Side-chain swaps in a minibinder against an archaeal cobalamin-binding protein

The target is a cobalamin-binding protein from Archaea: MIMSDDILKELREAVWNFDEELSKSLAEKAVEMGVDPVEALEEGLAKALREVGDRFGRGDAFITELIAAAQAMEAGAGVLNEEIVRRGASRKAVGRFLIGTVEGDIHSIGKNIVATMLSAAGFEVVDIGIDVKTEDFIEKVRELKPDILGLSALMTTTMVKQKEVIEALRDAGLKDGVKVIVGGAPVTEDWVEEIGADACGFDAGSAVKTALSLMEG

The starting minibinder is: SEEEIIERAVRLLKEGRLEELKQIMQDVAANLPENKEQFDELARVLARHDGETTARMVLEVKNQ

Structure prediction before any mutation:
């Protein structure tokens, strides 16, 4: 019988060997075996990619190897991400989390990471994308009645839209029914207080911890 | 200068401003093959700070 540690090692080796097909099939096997897909993603695939990235940074690997390892990781990650989403949808949710990047801002990479980790933590996550108009946030909050709204902004010039959304929620009578987390590199605790947000998340781990804390209140 | 571009890129990486970082990487990549050494050096410096994120970014730039 293959233990979970053995499959994690196989996932890492598939990435190290740039084997997209094997990475995908091993991810499918890990799901079949009941391995935690977050663990498979982080301790299998991502760990191997990090090791290749470290070798590349030291000059011990070529950029073509970095690209090939990333491709192999993505092939397996696709399978694991689908399972993470499926498990979130099939379990009693901790809460509903609506997330989007504010108007004028097209940053998605950090938001997508946060969305994946929130799903793994048990939230039903609805990601409405990037460059989302304030009016569209209000419409979605009214429609979906999420427990938490996450507003991403990665530029100081777009941070003002986080305030605009919170003001619009108040004007619509929706603010008391939803907790608001603001995120993105320029966001500070002082900004949270200024705009009347409920909390901030500076990285994917802190965003999840903060979201879970807000659900307890 | 090349040093200024690298310093800005590293700051963006550390601050999690990945779409702005992607734009810098795309701009350097748009002048390949003339900028191959510059792109590789930028990628290596970024990888010393966060190898996994850099690998994902390089792949995204390549897929453009």
């Amino acid at each position: 019988m293959i233990m979970s540690d053995d499959i994690l090692k196989e996932l890492r080796e598939a990435v190290w060997n740039f084997d997209e097909e094997l990475s995908k099939s091993l991810a499918e096997k890990a799901v079949e075996m009941g391995v935690d897909p977050v663990e498979a993603l982080e301790e299998g695939l991502a760990k191997a990619l990090r090791e290749v990235g470290d070798r590349f940074g030291r000059g011990d690997a070529f950029i073509t190897e970095l690209i090939a390892a990333a491709q192999a990781m993505e092939a397996g990650a696709g399978v694991l991400n689908e399972e993470i989403v499926r498990r979130g949808a099939s379990r009693k949710a901790v809460g509903r989390f609506l997330i989007g990047t504010v108007e004028g801002d097209i940053h998605s990479i950090g938001k997508n990471i946060v969305a994946t980790m929130l799903s793994a933590a048990g939230f039903e996550v609805v990601d409405i994308g990037i460059d989302v108009k304030t009016e569209d946030f209000i419409e979605k909050v009214r429609e979906l009645k999420p427990d938490i709204l996450g507003l991403s902004a990665l530029m100081t010039t777009t941070m003002v839209k986080q305030k605009e959304v919170i003001e619009a929620l108040r004007d619509a009578g929706l603010k008391d029914g939803v907790k608001v987390i603001v995120g993105g590199a320029p966001v500070t605790e002082d900004w949270v207080e200024e705009i009347g947000a409920d909390a901030c998340g500076f990285d994917a781990g802190s965003a999840v911890k903060t979201a879970l804390s807000l659900m307890e209140g | 200068s090349e040093e200024e571009i690298i310093e800005r890129a590293v700051r963006l990486l550390k601050e999690g401003r990945l779409e702005e970082l992607k734009q810098i990487m795309q701009d350097v990549a748009a002048n390949l093959p003339e900028n191959k050494e510059q792109f590789d050096e930028l990628a290596r410096v970024l990888a010393r700070h966060d190898g996994e994120t850099t690998a994902r970014m390089v792949l995204e730039v390549k897929n453009q």

All structures and binding outcomes here are computational estimates, and none has been measured.

Step 1 swaps E to R at binder position 19, in helix 2, and R to L at 44, in helix 3. E19 lies against target H107 and I109 and hydrogen-bonds to the S108 backbone, while R44 bonds to the backbone of target F56 and A61. This sequence is predicted to bind far more loosely. No reliable pose emerges, so the charge reversal and the loss of arginine's hydrogen-bond donors are only suspects.

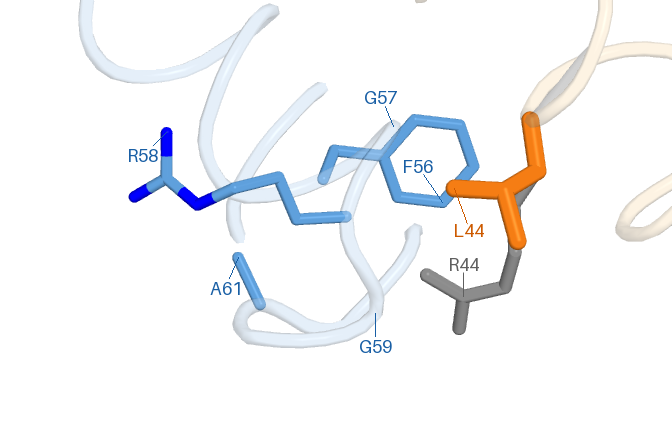
R to L at 44, overlaid on the earlier pose, with the old side chain gray, the new one orange and target residues including F56 and A61 blue. In every panel, a dashed line is a polar contact in that particular model; a bond that most other predictions lack is treated as absent in the text.

Step 2, again from the start, swaps R to F at position 44 and R to Q at 56, in helix 4. These arginines rest on target F56 and M73, respectively. Predicted binding goes down sharply, with no dependable placement. An aromatic ring might suit F56, but it cannot hydrogen-bond to the backbone as arginine does, and either swap could be responsible.

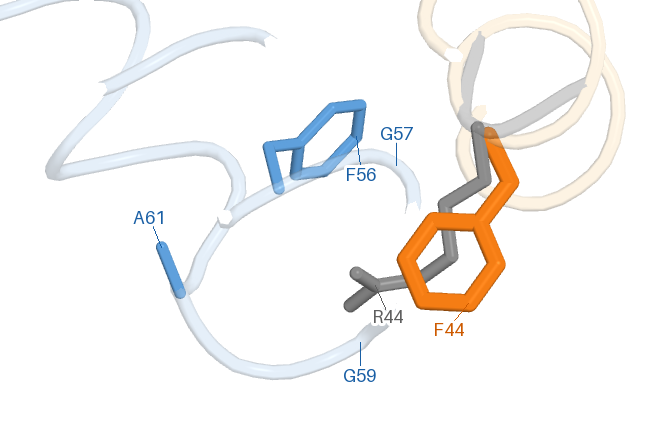
R to F at 44, overlaid on the earlier pose near target F56 and A61.

Step 3 swaps E to G at position 15, A to I at 43, E to L at 52 and L to Q at 59. E15, in helix 1, has no steady partner, and A43 meets target F56. In helix 4, E52 forms a salt bridge with target R50, and L59 covers target A70, Q71 and E74. The set seems to hurt modelled binding badly and leaves the pose uncertain. Crowding at 43 or added polarity at 59 could contribute.

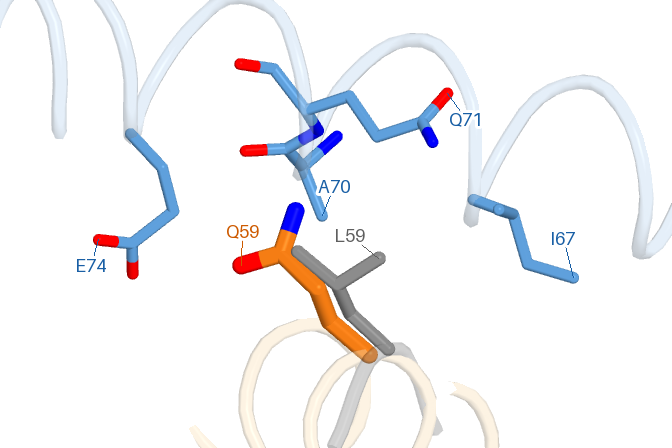
L to Q at 59, overlaid on the earlier pose near target A70, Q71 and E74.

Step 4 swaps L to D at position 18, E to S at 20, R to S at 44 and V to Y at 58. On the target, L18 touches I109, E20 grazes L154, R44 holds the F56 backbone, and V58 nestles among I63, L66 and I67. With these swaps, the predicted complex is far weaker and has no settled geometry. Plausibly, hydrophobic contacts tolerate neither a charge at 18 nor a bulky ring at 58.

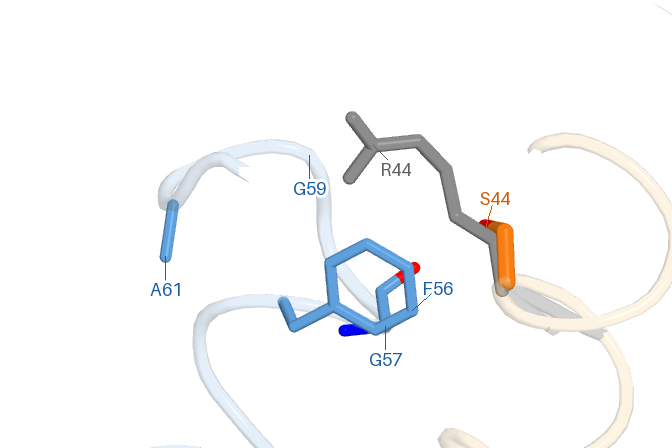
R to S at 44, overlaid on the earlier pose near target F56 and A61.

Step 5 swaps F to N at position 39, R to L at 44, E to D at 60 and K to G at 62. The old residues meet target I63, F56, I109 (faintly) and I67, in that order. The computed verdict is a greatly impaired binder. There is no trustworthy pose, but the set strips away nonpolar surface, and glycine may loosen helix 4.

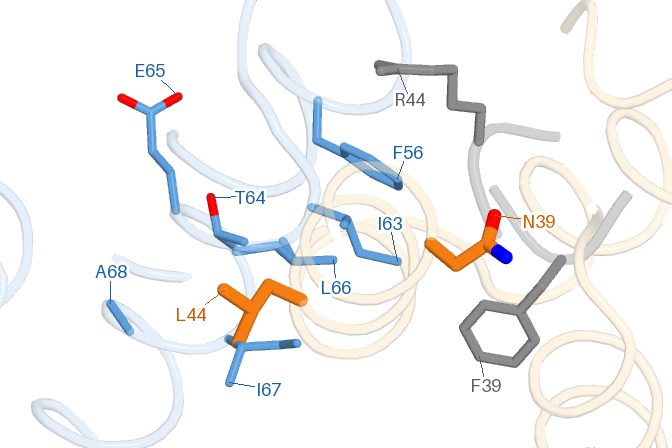
R to L at 44 and F to N at 39, overlaid on the earlier pose near target F56 and I63.

Step 6 swaps E to Y at position 15, R to V at loop position 17, L to F at 18 and A to M at 55. The first two lack steady contacts, L18 touches target I109, and A55 fits against target L49 and L66. This sequence is expected to bind more loosely, so the start remains the working design. The placement is unclear, though the larger side chains at 18 and 55 may lack room.

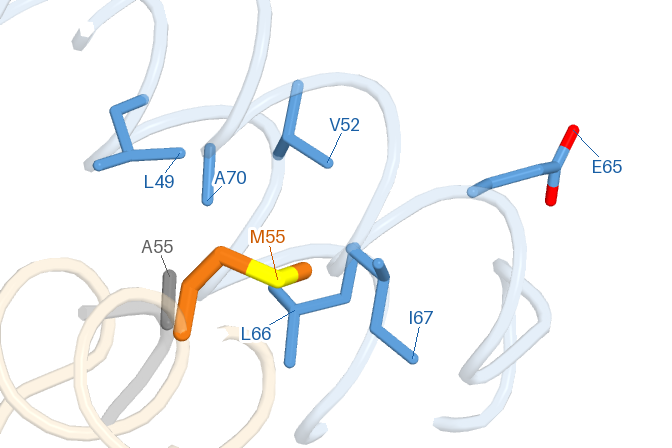
A to M at 55, overlaid on the earlier pose near target L49 and L66.

Step 7 swaps K to G at position 22, in helix 2, and M to L at 57, in helix 4. K22 has no stable contact, and M57 leans on target I109. Predicted binding goes up greatly, and this becomes the working design. The binder shifts: L57 meets target I113, G22 skims I109, L18 reaches A204, and E60 hydrogen-bonds to N112. Branched leucine may fit better, or removing lysine may let helix 2 settle, but the two effects cannot be separated.

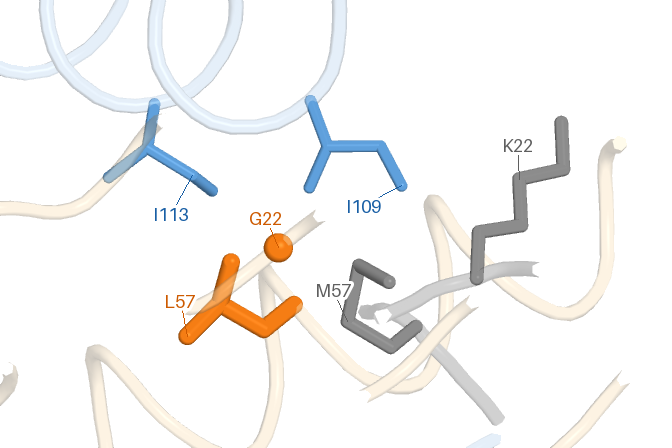
M to L at 57 and K to G at 22, with target I109 and I113.

Step 8 swaps E to D at position 19 and G back to K at 22. E19 now lies on target G110 and L154 and hydrogen-bonds to S152, while G22 skims I109. The pair seems to hurt predicted binding and is dropped. The pose moves again, with D19 on target I109, K22 unpartnered, and L18 trading target I113 and A204 for I109. A long charged side chain at 22 may disfavor the previous seating.

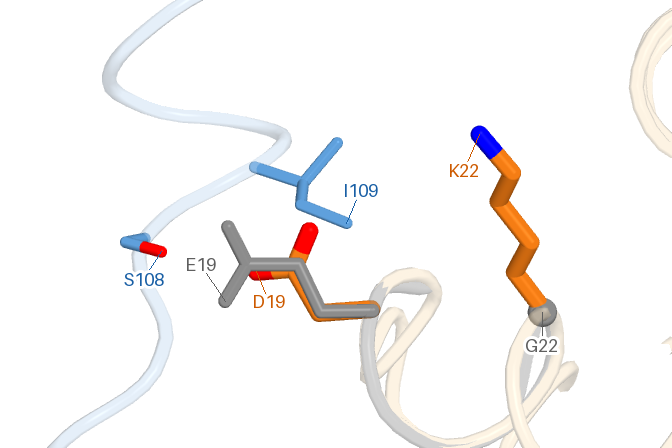
E to D at 19 and G to K at 22 near target S108 and I109, with the old binder overlaid on the new pose.

Step 9 swaps E to D at position 19 and K to V at 62, whose old side chains reach target S152 and I67, respectively. With both introduced, the modelled complex is far weaker. V62 still meets I67 and D19 keeps target L154, but the S152 bond is gone. Binder L18 also loses target I113 and A204, and D40 loses I63. Aspartate may be too short to reach S152, though that need not explain the whole drop.

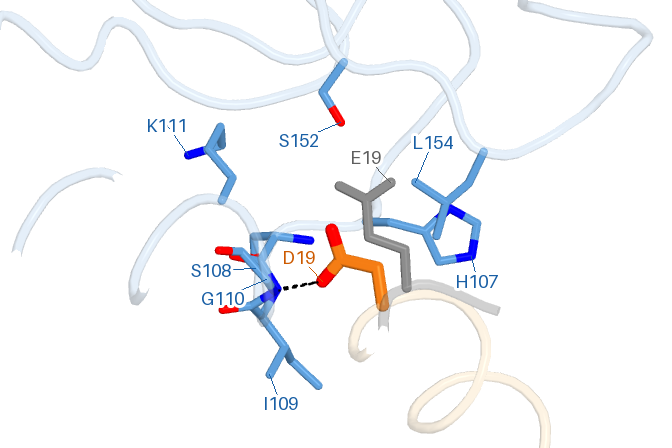
E to D at 19, with target G110, S152 and L154.

Step 10 repeats both swaps on the working design and adds E to F at position 52 and E to A at 60. E52 touches target A46 and pairs with R50, and E60 touches I109 and bonds to N112. The predicted verdict is an improved binder, and all four swaps carry forward. F52 spreads across target A46, L49, R50 and M73, D19 bonds to the G110 backbone, A60 keeps I109, and V62 only brushes I67. Comparison with step 9 credits the swaps at 52 and 60 jointly. Broad aromatic packing probably repays the lost salt bridge.

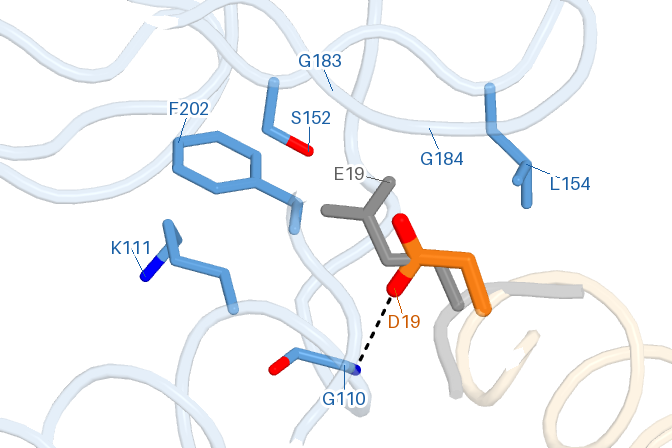
E to D at 19, with target G110, K111, S152 and L154.

Step 11 swaps G to W at position 22, beside target I109, and D to W at 40, which rests on target I63 from helix 3. The resulting sequence is computed to bind more loosely. Each tryptophan touches that same isoleucine, but binder R56 loses target L49 and I113, and L57 loses I113. The rings may prop helix 4 away from its seat.

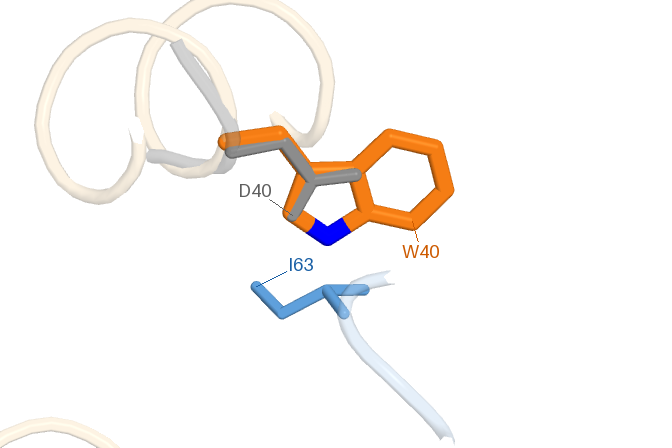
D to W at 40, with target I63.

Step 12 swaps R to E at position 44, A to G at 47, R to L at 48 and L to R at 59. The first three line helix 3 over target F56 and G57, with R48 bonding to the G57 backbone, and L59 covers target A70, Q71 and E74. Predicted binding falls steeply, and no convincing pose remains. Removing helix 3's arginines and putting a charge in leucine's packing site are both plausible causes.

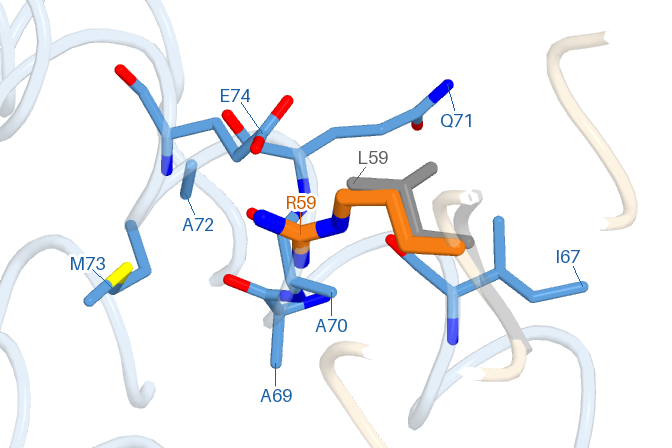
L to R at 59, overlaid on the earlier pose near target A70, Q71 and E74.

Step 13 swaps Q to R at position 26, N to K at 31, F to R at 39 and R to L at 56. In helix 2, Q26 grazes target I109 and N31 has no steady partner. F39 covers target I63, while R56 now lies along L49 and I113, forms a salt bridge with E74 and hydrogen-bonds to T116. The combination seems to hurt computed binding severely, leaving the placement unresolved. Leucine cannot make R56's polar links, and arginine probably suits I63 poorly.

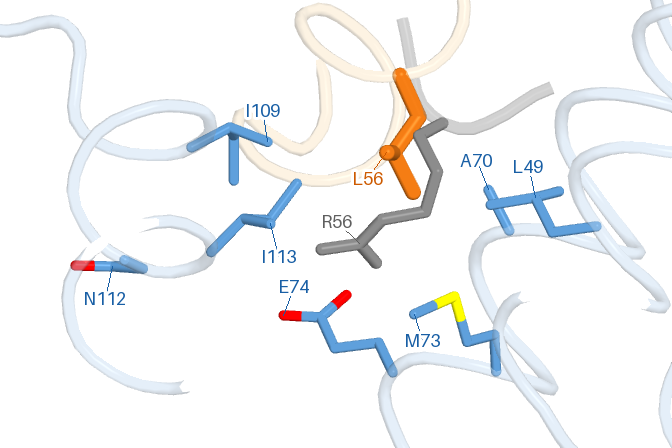
R to L at 56, with target L49, E74 and I113.

Step 14 swaps G to K at loop position 16, D to K at 19, G to N at 51 and F to L at 52. On the target, G16 brushes D203, D19 bonds to G110, G51 skims G53 and D54, and F52 spans A46, L49, R50 and M73. With these changes, the predicted complex is far weaker. K16 meets D203 and N51 bonds to the R50 backbone, but K19 loses the G110 bond, L52 misses A46 and M73, and binder R56 and L57 leave target I113. The added contacts apparently cannot offset those losses.

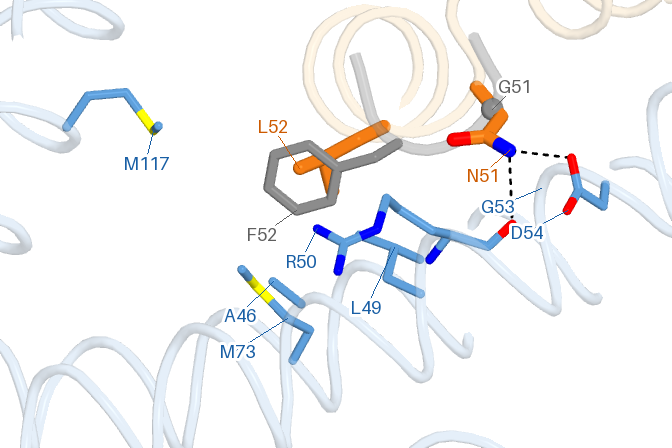
F to L at 52 and G to N at 51, with target A46, L49, R50, G53 and M73.

Step 15 swaps G to V at position 22 and Q to D at 64, the binder's C-terminus. Both old residues lightly touch target I109, and Q64 also grazes S108. The computed verdict is a roughly equivalent binder, so the working design stands. V22 rests on I109, D64 has no steady contact, and binder R56 loses target L49. Position 22 seems to have room for a modest nonpolar side chain.

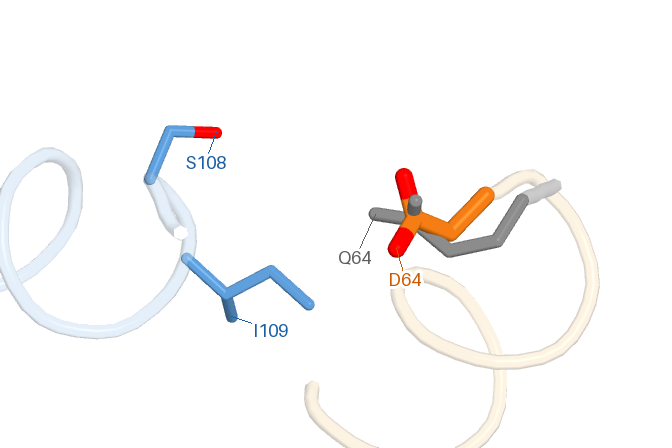
Q to D at 64, with target S108 and I109.

The best design of the series comes from step 10 and is predicted to bind far better than the start. It carries D19, G22, F52, L57, A60 and V62: SEEEIIERAVRLLKEGRLDELGQIMQDVAANLPENKEQFDELARVLARHDGFTTARLVLAVVNQ

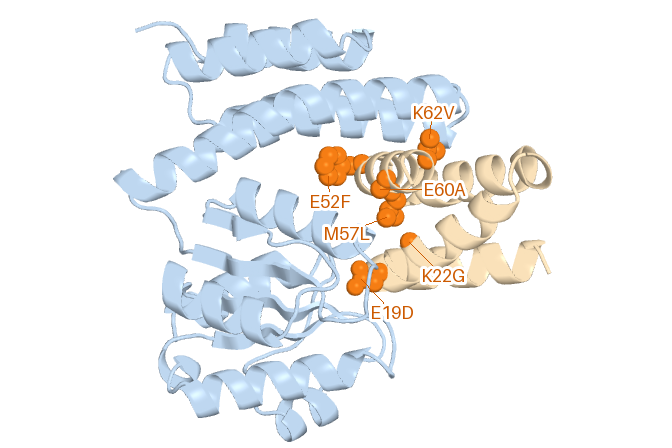
The final complex, with the target pale blue, the binder pale orange and side chains that differ from the start as orange spheres.

The predictions favor a binder whose helix 4 lays nonpolar side chains along the target's helices: an aromatic at 52 reaching A46, L49 and M73, alanine at 55 against L49 and L66, leucine at 57 on I113, valine at 58 among I63, L66 and I67, and leucine at 59 over A70. Arginine at 56 adds polar links to target E74 and T116. On helix 3, they favor F39 on target I63, alanines at 43 and 47 against target F56, and arginines at 44 and 48 beside target G57. On helix 2, they favor an acidic residue at 19 near target G110 and a small one at 22 beside I109.

The predictions disfavor variants with a positive charge at 19, tryptophans together at 22 and 40, a polar residue at 39 or 59, or a replacement for R44 or R56. All of these come from combined swaps, and context matters: D19 and V62 lower predicted binding as a pair, yet belong to the best design when F52 and A60 accompany them.